Student: The target is an HTH hxlR-type domain-containing protein.

Target sequence: MAQDDADSHGSGKKPGTPVPVERHCPVEATVDIIGGKYKSLILYKLITGTLRFSQLRRAIPCATPKMLTQQLRELERDGLVRREVFPVVPPKVEYSLTDFGRSMEPVLKAMSAWGKGYLLKQEAEGKSPQEKSV

Starting minibinder: PNPEEEERIIKRLYSTLWDAMLEFNETGDEKYLELYYRAYRELEKRSPKEQLEAFVKYIDEIVEEDKKASQ

Folding the sequences together gives this model.
Amino acid sequence: MAQDDADSHGSGKKPGTPVPVERHCPVEATVDIIGGKYKSLILYKLITGTLRFSQLRRAIPCATPKMLTQQLRELERDGLVRREVFPVVPPKVEYSLTDFGRSMEPVLKAMSAWGKGYLLKQEAEGKSPQEKSV
Amino acid sequence: PNPEEEERIIKRLYSTLWDAMLEFNETGDEKYLELYYRAYRELEKRSPKEQLEAFVKYIDEIVEEDKKASQ
């Protein structure tokens, strides 16, 4: 019955009081960590292993170098990603998941699996459910 | 002189070089350019010239690509 819809205005009321921590849904905590513009996509690309900065650039071409480096620094600061700099010739700058970053893998794979099913459903509405190319 | 410690110092300086220039490119804040040149001067003392020059060129290429993408 009266469940969740009626925050008529002002919301919570006591203005100037930020939402307390115990009002955060665990899903919201996850989004706060991986919800940057490209963060979940960066993490997903790193599941398969270490990538050079140049490989990440090619894998996420919509991100400018500025945006990509900013997202990577934030992930590094949050302990999800490790950077390693190799001052060899030619130079290498590599990124990989930390143990903490790797713990997100089941979440990232669930997101991918759900998205895959959604995309297949969209295609199936224009084709037979069974993908038989003949 | 501890070779492992020197290697850690050099890698940290290259990481600083990378972060400082890209932060300067992102923000325009001159404090990052100062940090970049400070790291560069330390690397001149500690790192082979060829490695330092190649790394700077790589950073410059990324900044140049970013300028084109931002136009």
């Amino acid at each position: 019955m009266a469940q969740d819809d009626a925050d008529s205005h002002g919301s919570g009321k006591k203005p100037g009081t930020p939402v307390p921590v115990e009002r955060h849904c665990p899903v919201e905590a996850t989004v706060d960590i991986i919800g940057g513009k490209y963060k979940s996509l960066i993490l997903y690309k790193l599941i398969t292993g270490t990538l050079r900065f140049s490989q990440l650039r090619r894998a996420i071409p919509c991100a400018t170098p500025k945006m990509l480096t900013q997202q990577l620094r934030e992930l590094e600061r949050d302990g999800l990603v490790r950077r390693e700099v190799f001052p060899v010739v030619p130079p290498k700058v590599e990124y990989s998941l930390t143990d903490f970053g790797r713990s997100m893998e089941p979440v990232l794979k669930a997101m991918s699996a759900w998205g895959k099913g959604y995309l297949l459903k969209q295609e199936a509405e224009g084709k037979s459910p069974q993908e038989k190319s003949v | 002189p501890n070779p492992e410690e020197e290697e850690r110092i050099i890698k940290r300086l290259y990481s600083t070089l990378w972060d400082a220039m890209l932060e300067f490119n992102e923000t325009g804040d001159e404090k990052y350019l100062e940090l970049y040149y400070r790291a560069y001067r330390e690397l001149e003392k500690r790192s082979p010239k060829e490695q330092l020059e190649a790394f700077v060129k790589y950073i410059d290429e990324i900044v140049e690509e970013d300028k084109k993408a931002s136009q």

All structures and binding effects here are computed estimates, untested by experiment.

Does mutating the binder with A54I+A69Q sacrifice binding strength?

Tutor: Yes, predicted strength falls sharply. In binder helix 3, A54 nestles against target V89 and P91, and A69 against target T64. The variant has no reliable bound arrangement. Larger side chains may not fit, though either mutation could be responsible.

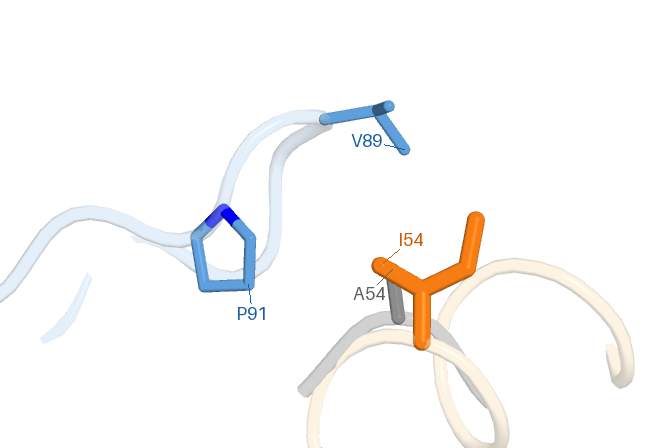
A54I is shown by target V89 and P91, with the old side chain gray, the new one orange and target residues blue. Here and below, any dashes link polar atoms that lie close in one sampled model; the text goes by what most predictions agree on, which may be fewer bonds.

Student: My colleague thinks Q51E binds more poorly than the starting baseline. Is that true?

Tutor: No, it is predicted to bind more strongly. In helix 3, Q51 rests on target P87 and hydrogen-bonds to its backbone. Glutamate keeps the packing but loses that bond, so the contacts don't explain the gain. Q51E joins the baseline.

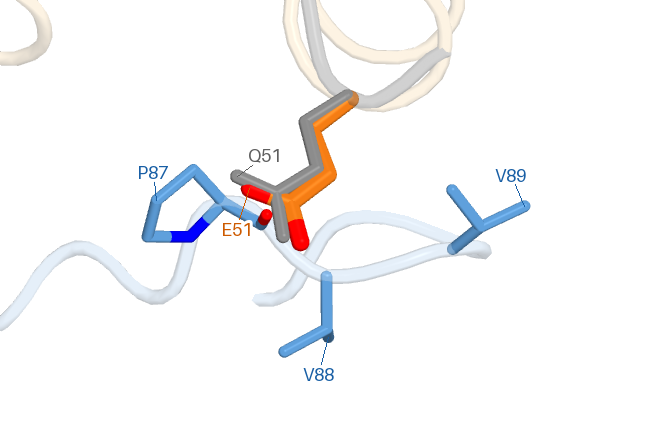
Q51E is shown beside target P87, V88 and V89.

Student: Does N25E+E26N+I62L improve binding?

Tutor: No, modeled binding is worse. In helix 1, E26 lies against target K66 and Q70 and forms a salt bridge with target R73. The shorter, neutral asparagine keeps only K66. Binder E25 just grazes that lysine, L62 retains isoleucine's contact with target F53, and binder D19 gains packing against R73. Losing the salt bridge is a plausible cost, but this step doesn't isolate it.

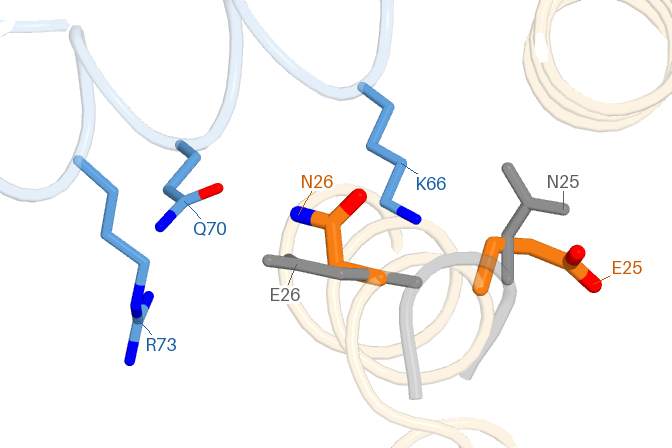
E26N and N25E appear with target K66, Q70 and R73.

Student: Does Y14Q+E50D+E65N give up binding strength?

Tutor: Yes, a great deal in the prediction, and no convincing complex forms. In the baseline, binder Y14 and E50 touch target loop residues P87 and V89, respectively, while binder E65 pairs with target R57 and leans on P65. Removing a ring, some reach and a charge could weaken several patches at once.

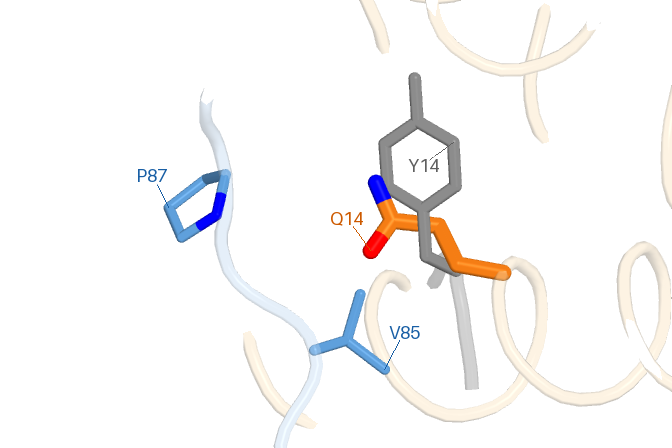
Y14Q is drawn near target V85 and P87.

Student: Is my colleague right to expect weaker binding from W18I+E23Y?

Tutor: Yes, it is predicted to be far weaker. In helix 1, W18 covers target F53 and V93, and E23 makes a salt bridge with target R73. The variant cannot be placed with confidence, perhaps because isoleucine offers less surface and tyrosine lacks the negative charge.

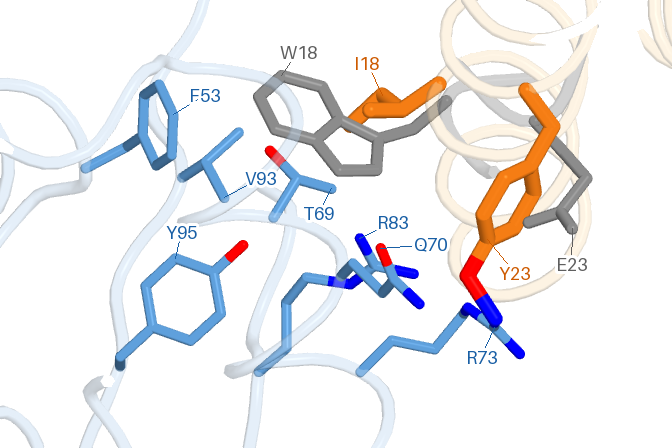
W18I and E23Y appear among target residues including F53, R73 and V93.

Student: Does L22F+L43A improve binding?

Tutor: Yes, predicted binding improves greatly, and both mutations enter the baseline. In helix 1, F22 sits on target T69 as leucine does, while position 43 in helix 2 has no lasting target contact either way. Elsewhere, binder I10 gains target P87, binder E51 gains V88 and V89, and binder F55 loses P91. The broader ring or the smaller helix 2 residue may reseat the binder, but neither earns the credit alone.

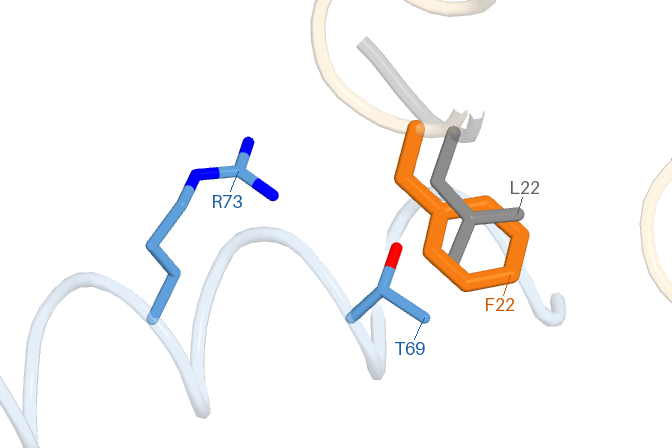
L22F is shown with target T69 and R73.

Student: Does F55M cost binding strength?

Tutor: No, computed strength is about the same. In helix 3, F55 touches target V85 and V93; methionine keeps V85 and trades V93 for P91. A flexible hydrophobic chain seems to serve this nonpolar patch about as well as a ring. The baseline keeps F55.

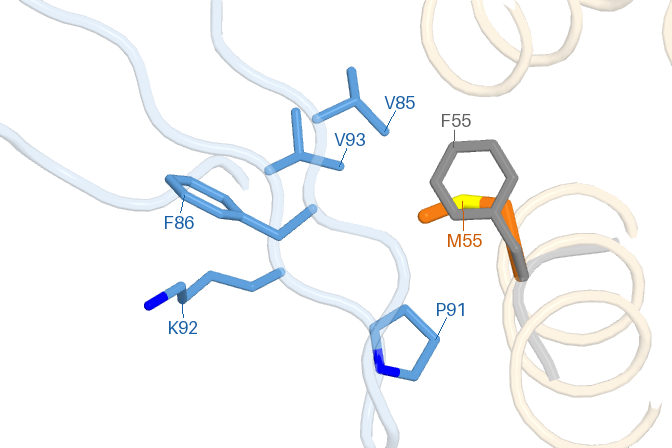
F55M appears near target V85, P91 and V93.

Student: My colleague suspects F22M+E51A+F55A binds more poorly than the baseline. What is your view?

Tutor: The prediction agrees, by a wide margin. Binder F22 normally meets target T69, E51 lines the target loop from P87 to V89, and F55 covers target V85 and V93. With all three trimmed, no dependable complex emerges. Lost packing is a likely cause, though the individual costs are unknown.

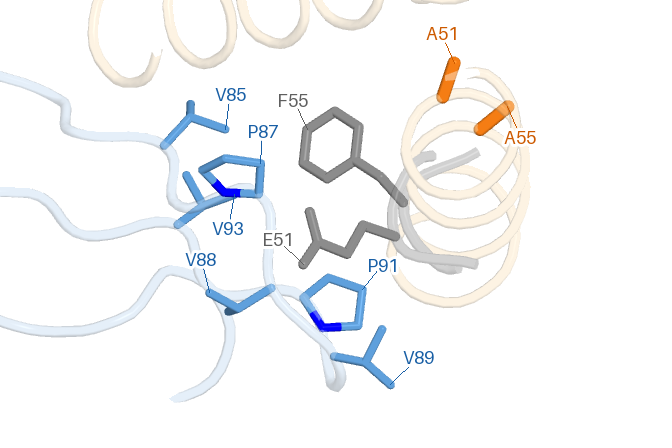
E51A and F55A are overlaid on the earlier design's pose, near target V85, P87, V89 and V93.

Student: Does D19H+A54G+D66S help binding?

Tutor: No, predicted binding is much worse, and the binder's placement becomes uncertain. In the baseline, its D19 pairs with target R83, and its A54 touches target V89 and P91. Its D66 sits against target P65 and K66, hydrogen-bonding to the K66 backbone. This step removes two negative charges, and glycine may also loosen helix 3.

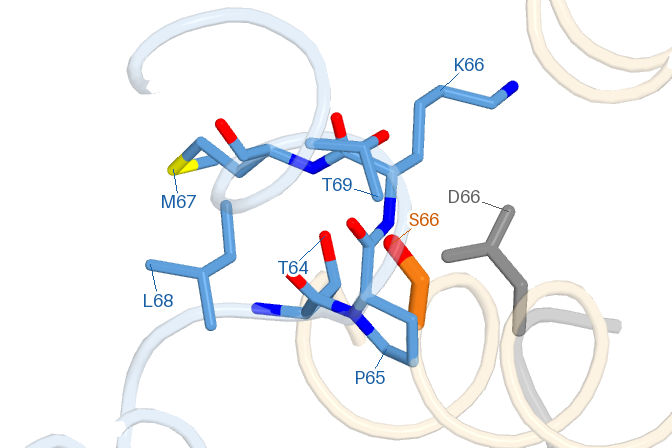
D66S is overlaid on the earlier design's pose, by target T64, P65 and K66.

Student: Does W18I alone sacrifice strength?

Tutor: Yes, modeled binding weakens. Isoleucine touches target R83 but gives up tryptophan's contacts with target F53 and V93. Binder F55 and Y58 pick up target P91 and V93, respectively, while binder D66 loses its packing on target P65. These adjustments apparently cannot replace the broad indole ring.

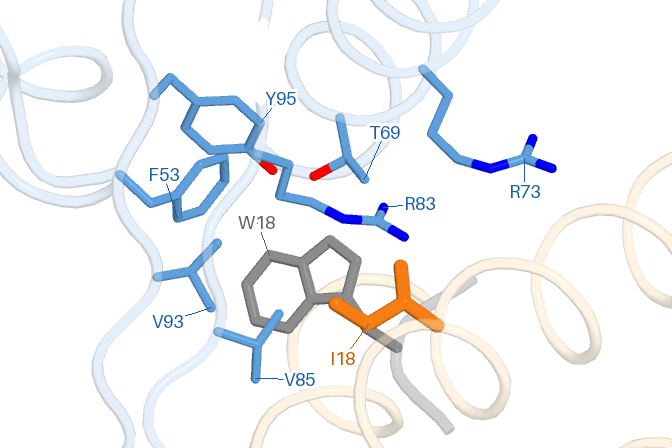
W18I is shown among target F53, R83, V93 and Y95.

Student: Is D19Y a poorer binder than the baseline, as my colleague believes?

Tutor: Yes, it is predicted to be far poorer, with no well-defined binding position. D19 in helix 1 forms a salt bridge with R83 on a target strand. Tyrosine is neutral and much bulkier, so lost charge pairing, crowding or both could explain this.

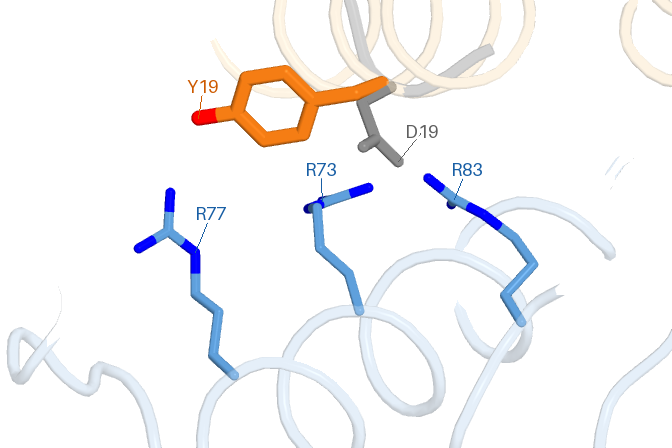
D19Y is laid onto the earlier design's pose, with target R73, R77 and R83.

Student: Does Y14V+W18I improve binding?

Tutor: No, computed binding is far worse, and no credible complex results. Binder Y14 spans target V85 and P87, one helical turn from binder W18. Since W18I alone does less harm to this baseline, Y14V probably adds damage: valine has less reach and is less suited to a helix.

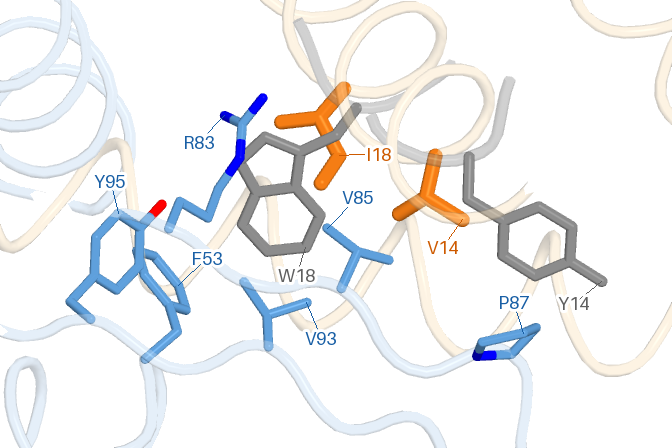
Y14V and W18I are laid onto the earlier design's pose, near target F53, V85, P87 and V93.

Student: Is any strength sacrificed with I62L?

Tutor: No, predicted strength is roughly preserved. In helix 3, leucine keeps the contact with target F53 and also reaches P65, while binder E26 loses its packing against target Q70. Either hydrophobic isomer seems to fit, which suggests the earlier loss with N25E+E26N+I62L stems from the other mutations. I62 stays.

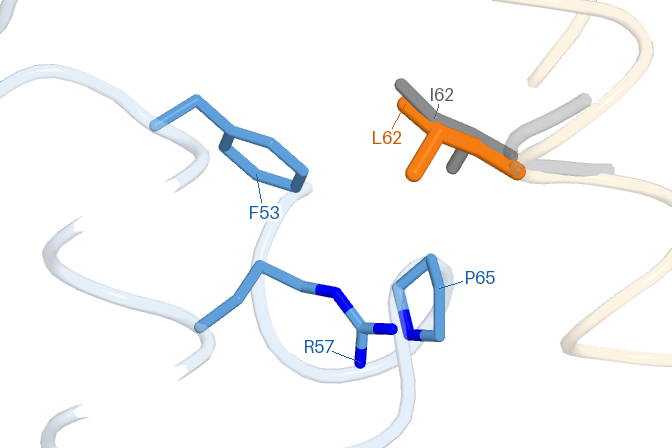
I62L appears with target F53, R57 and P65.

Student: My colleague expects N2S+D29N+E50K to bind more poorly. Do you agree?

Tutor: No, it binds more strongly in the model and becomes the baseline. Binder loop positions 2 and 29 make no persistent target contact before or after. In helix 3, E50 rests on target V89, which lysine only brushes. The binder becomes less negative, which might matter, but the contacts leave the gain unexplained.

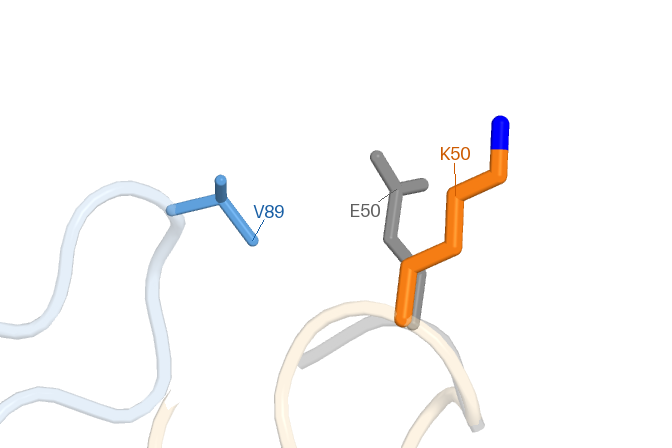
E50K is shown next to target V89.

Student: Does F55D+E65W strengthen binding?

Tutor: No, predicted binding drops steeply, leaving no trustworthy arrangement. In helix 3, F55D puts a charge where phenylalanine meets the nonpolar target V85 and V93, and E65W removes the acid that pairs with target R57. Either could be costly.

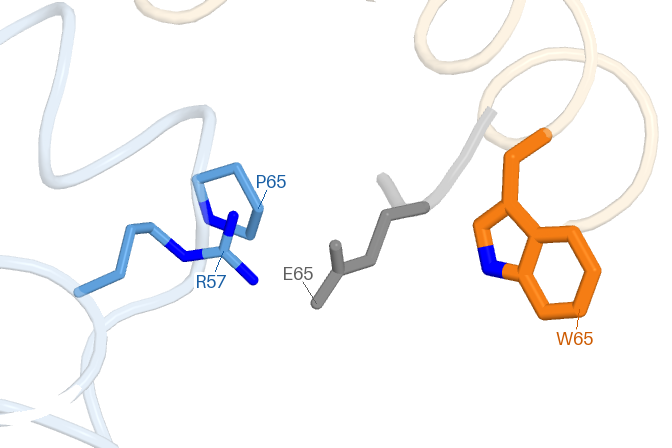
E65W is overlaid on the earlier design's pose, beside target R57 and P65.

Student: Does Y14F+N25D sacrifice binding strength?

Tutor: Yes, the predicted loss is large. Yet in helix 1, F14 keeps target V85 and P87, and D25 skims target K66 just as asparagine does. Binder K50 settles onto target V89, and binder W18 loses target R83. These modest shifts don't explain so large a drop, and the missing hydroxyl cannot be separated from the added charge.

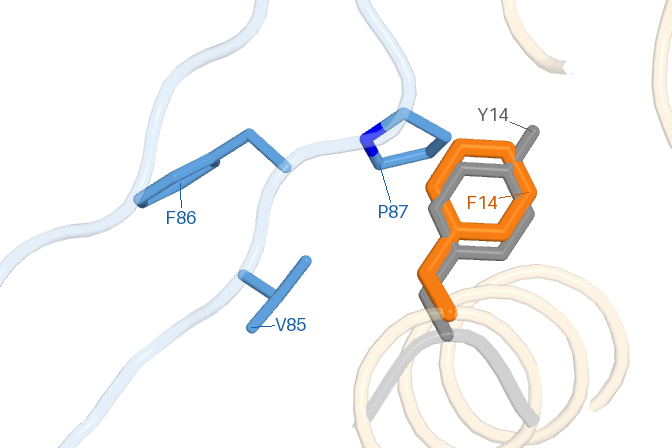
Y14F appears with target V85, F86 and P87.

Student: Which design ranks highest overall?

Tutor: The one carrying N2S+L22F+D29N+L43A+E50K+Q51E. It has a confidently modeled interface and is predicted to bind far better than the start.

Its sequence is: PSPEEEERIIKRLYSTLWDAMFEFNETGNEKYLELYYRAYREAEKRSPKKELEAFVKYIDEIVEEDKKASQ

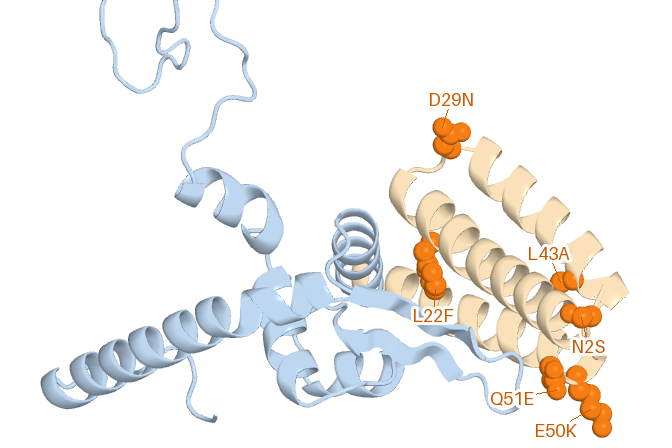
The whole final complex has the target in pale blue and the binder in pale orange, with side chains that differ from the start as orange spheres.

Student: What does this target want from a binder?

Tutor: The predictions favor a hydrophobic face on helices 1 and 3, bordered by acids. Helix 1 supplies aromatic rings: Y14 against target V85 and P87, F22 against target T69, and W18 against target F53, R83 and V93, with a hydrogen bond to Y95. Helix 3 lines the target's P87 to P91 loop with E51, a small A54 and Y58. It also supplies sizable nonpolar side chains, phenylalanine or methionine at 55 and isoleucine or leucine at 62.

Around that face, the favored acids pair binder D19 with target R83, binder E23 and E26 with target R73, and binder E65 with target R57, while binder D66 hydrogen-bonds to the target's K66 backbone.

The clearest things to avoid are W18I and D19Y, each predicted to hurt alone. More tentatively, because the evidence comes from combined mutations, the predictions disfavor replacing Y14, putting an acid at 25, resizing A54, making 55 tiny or charged, and removing the bordering acids.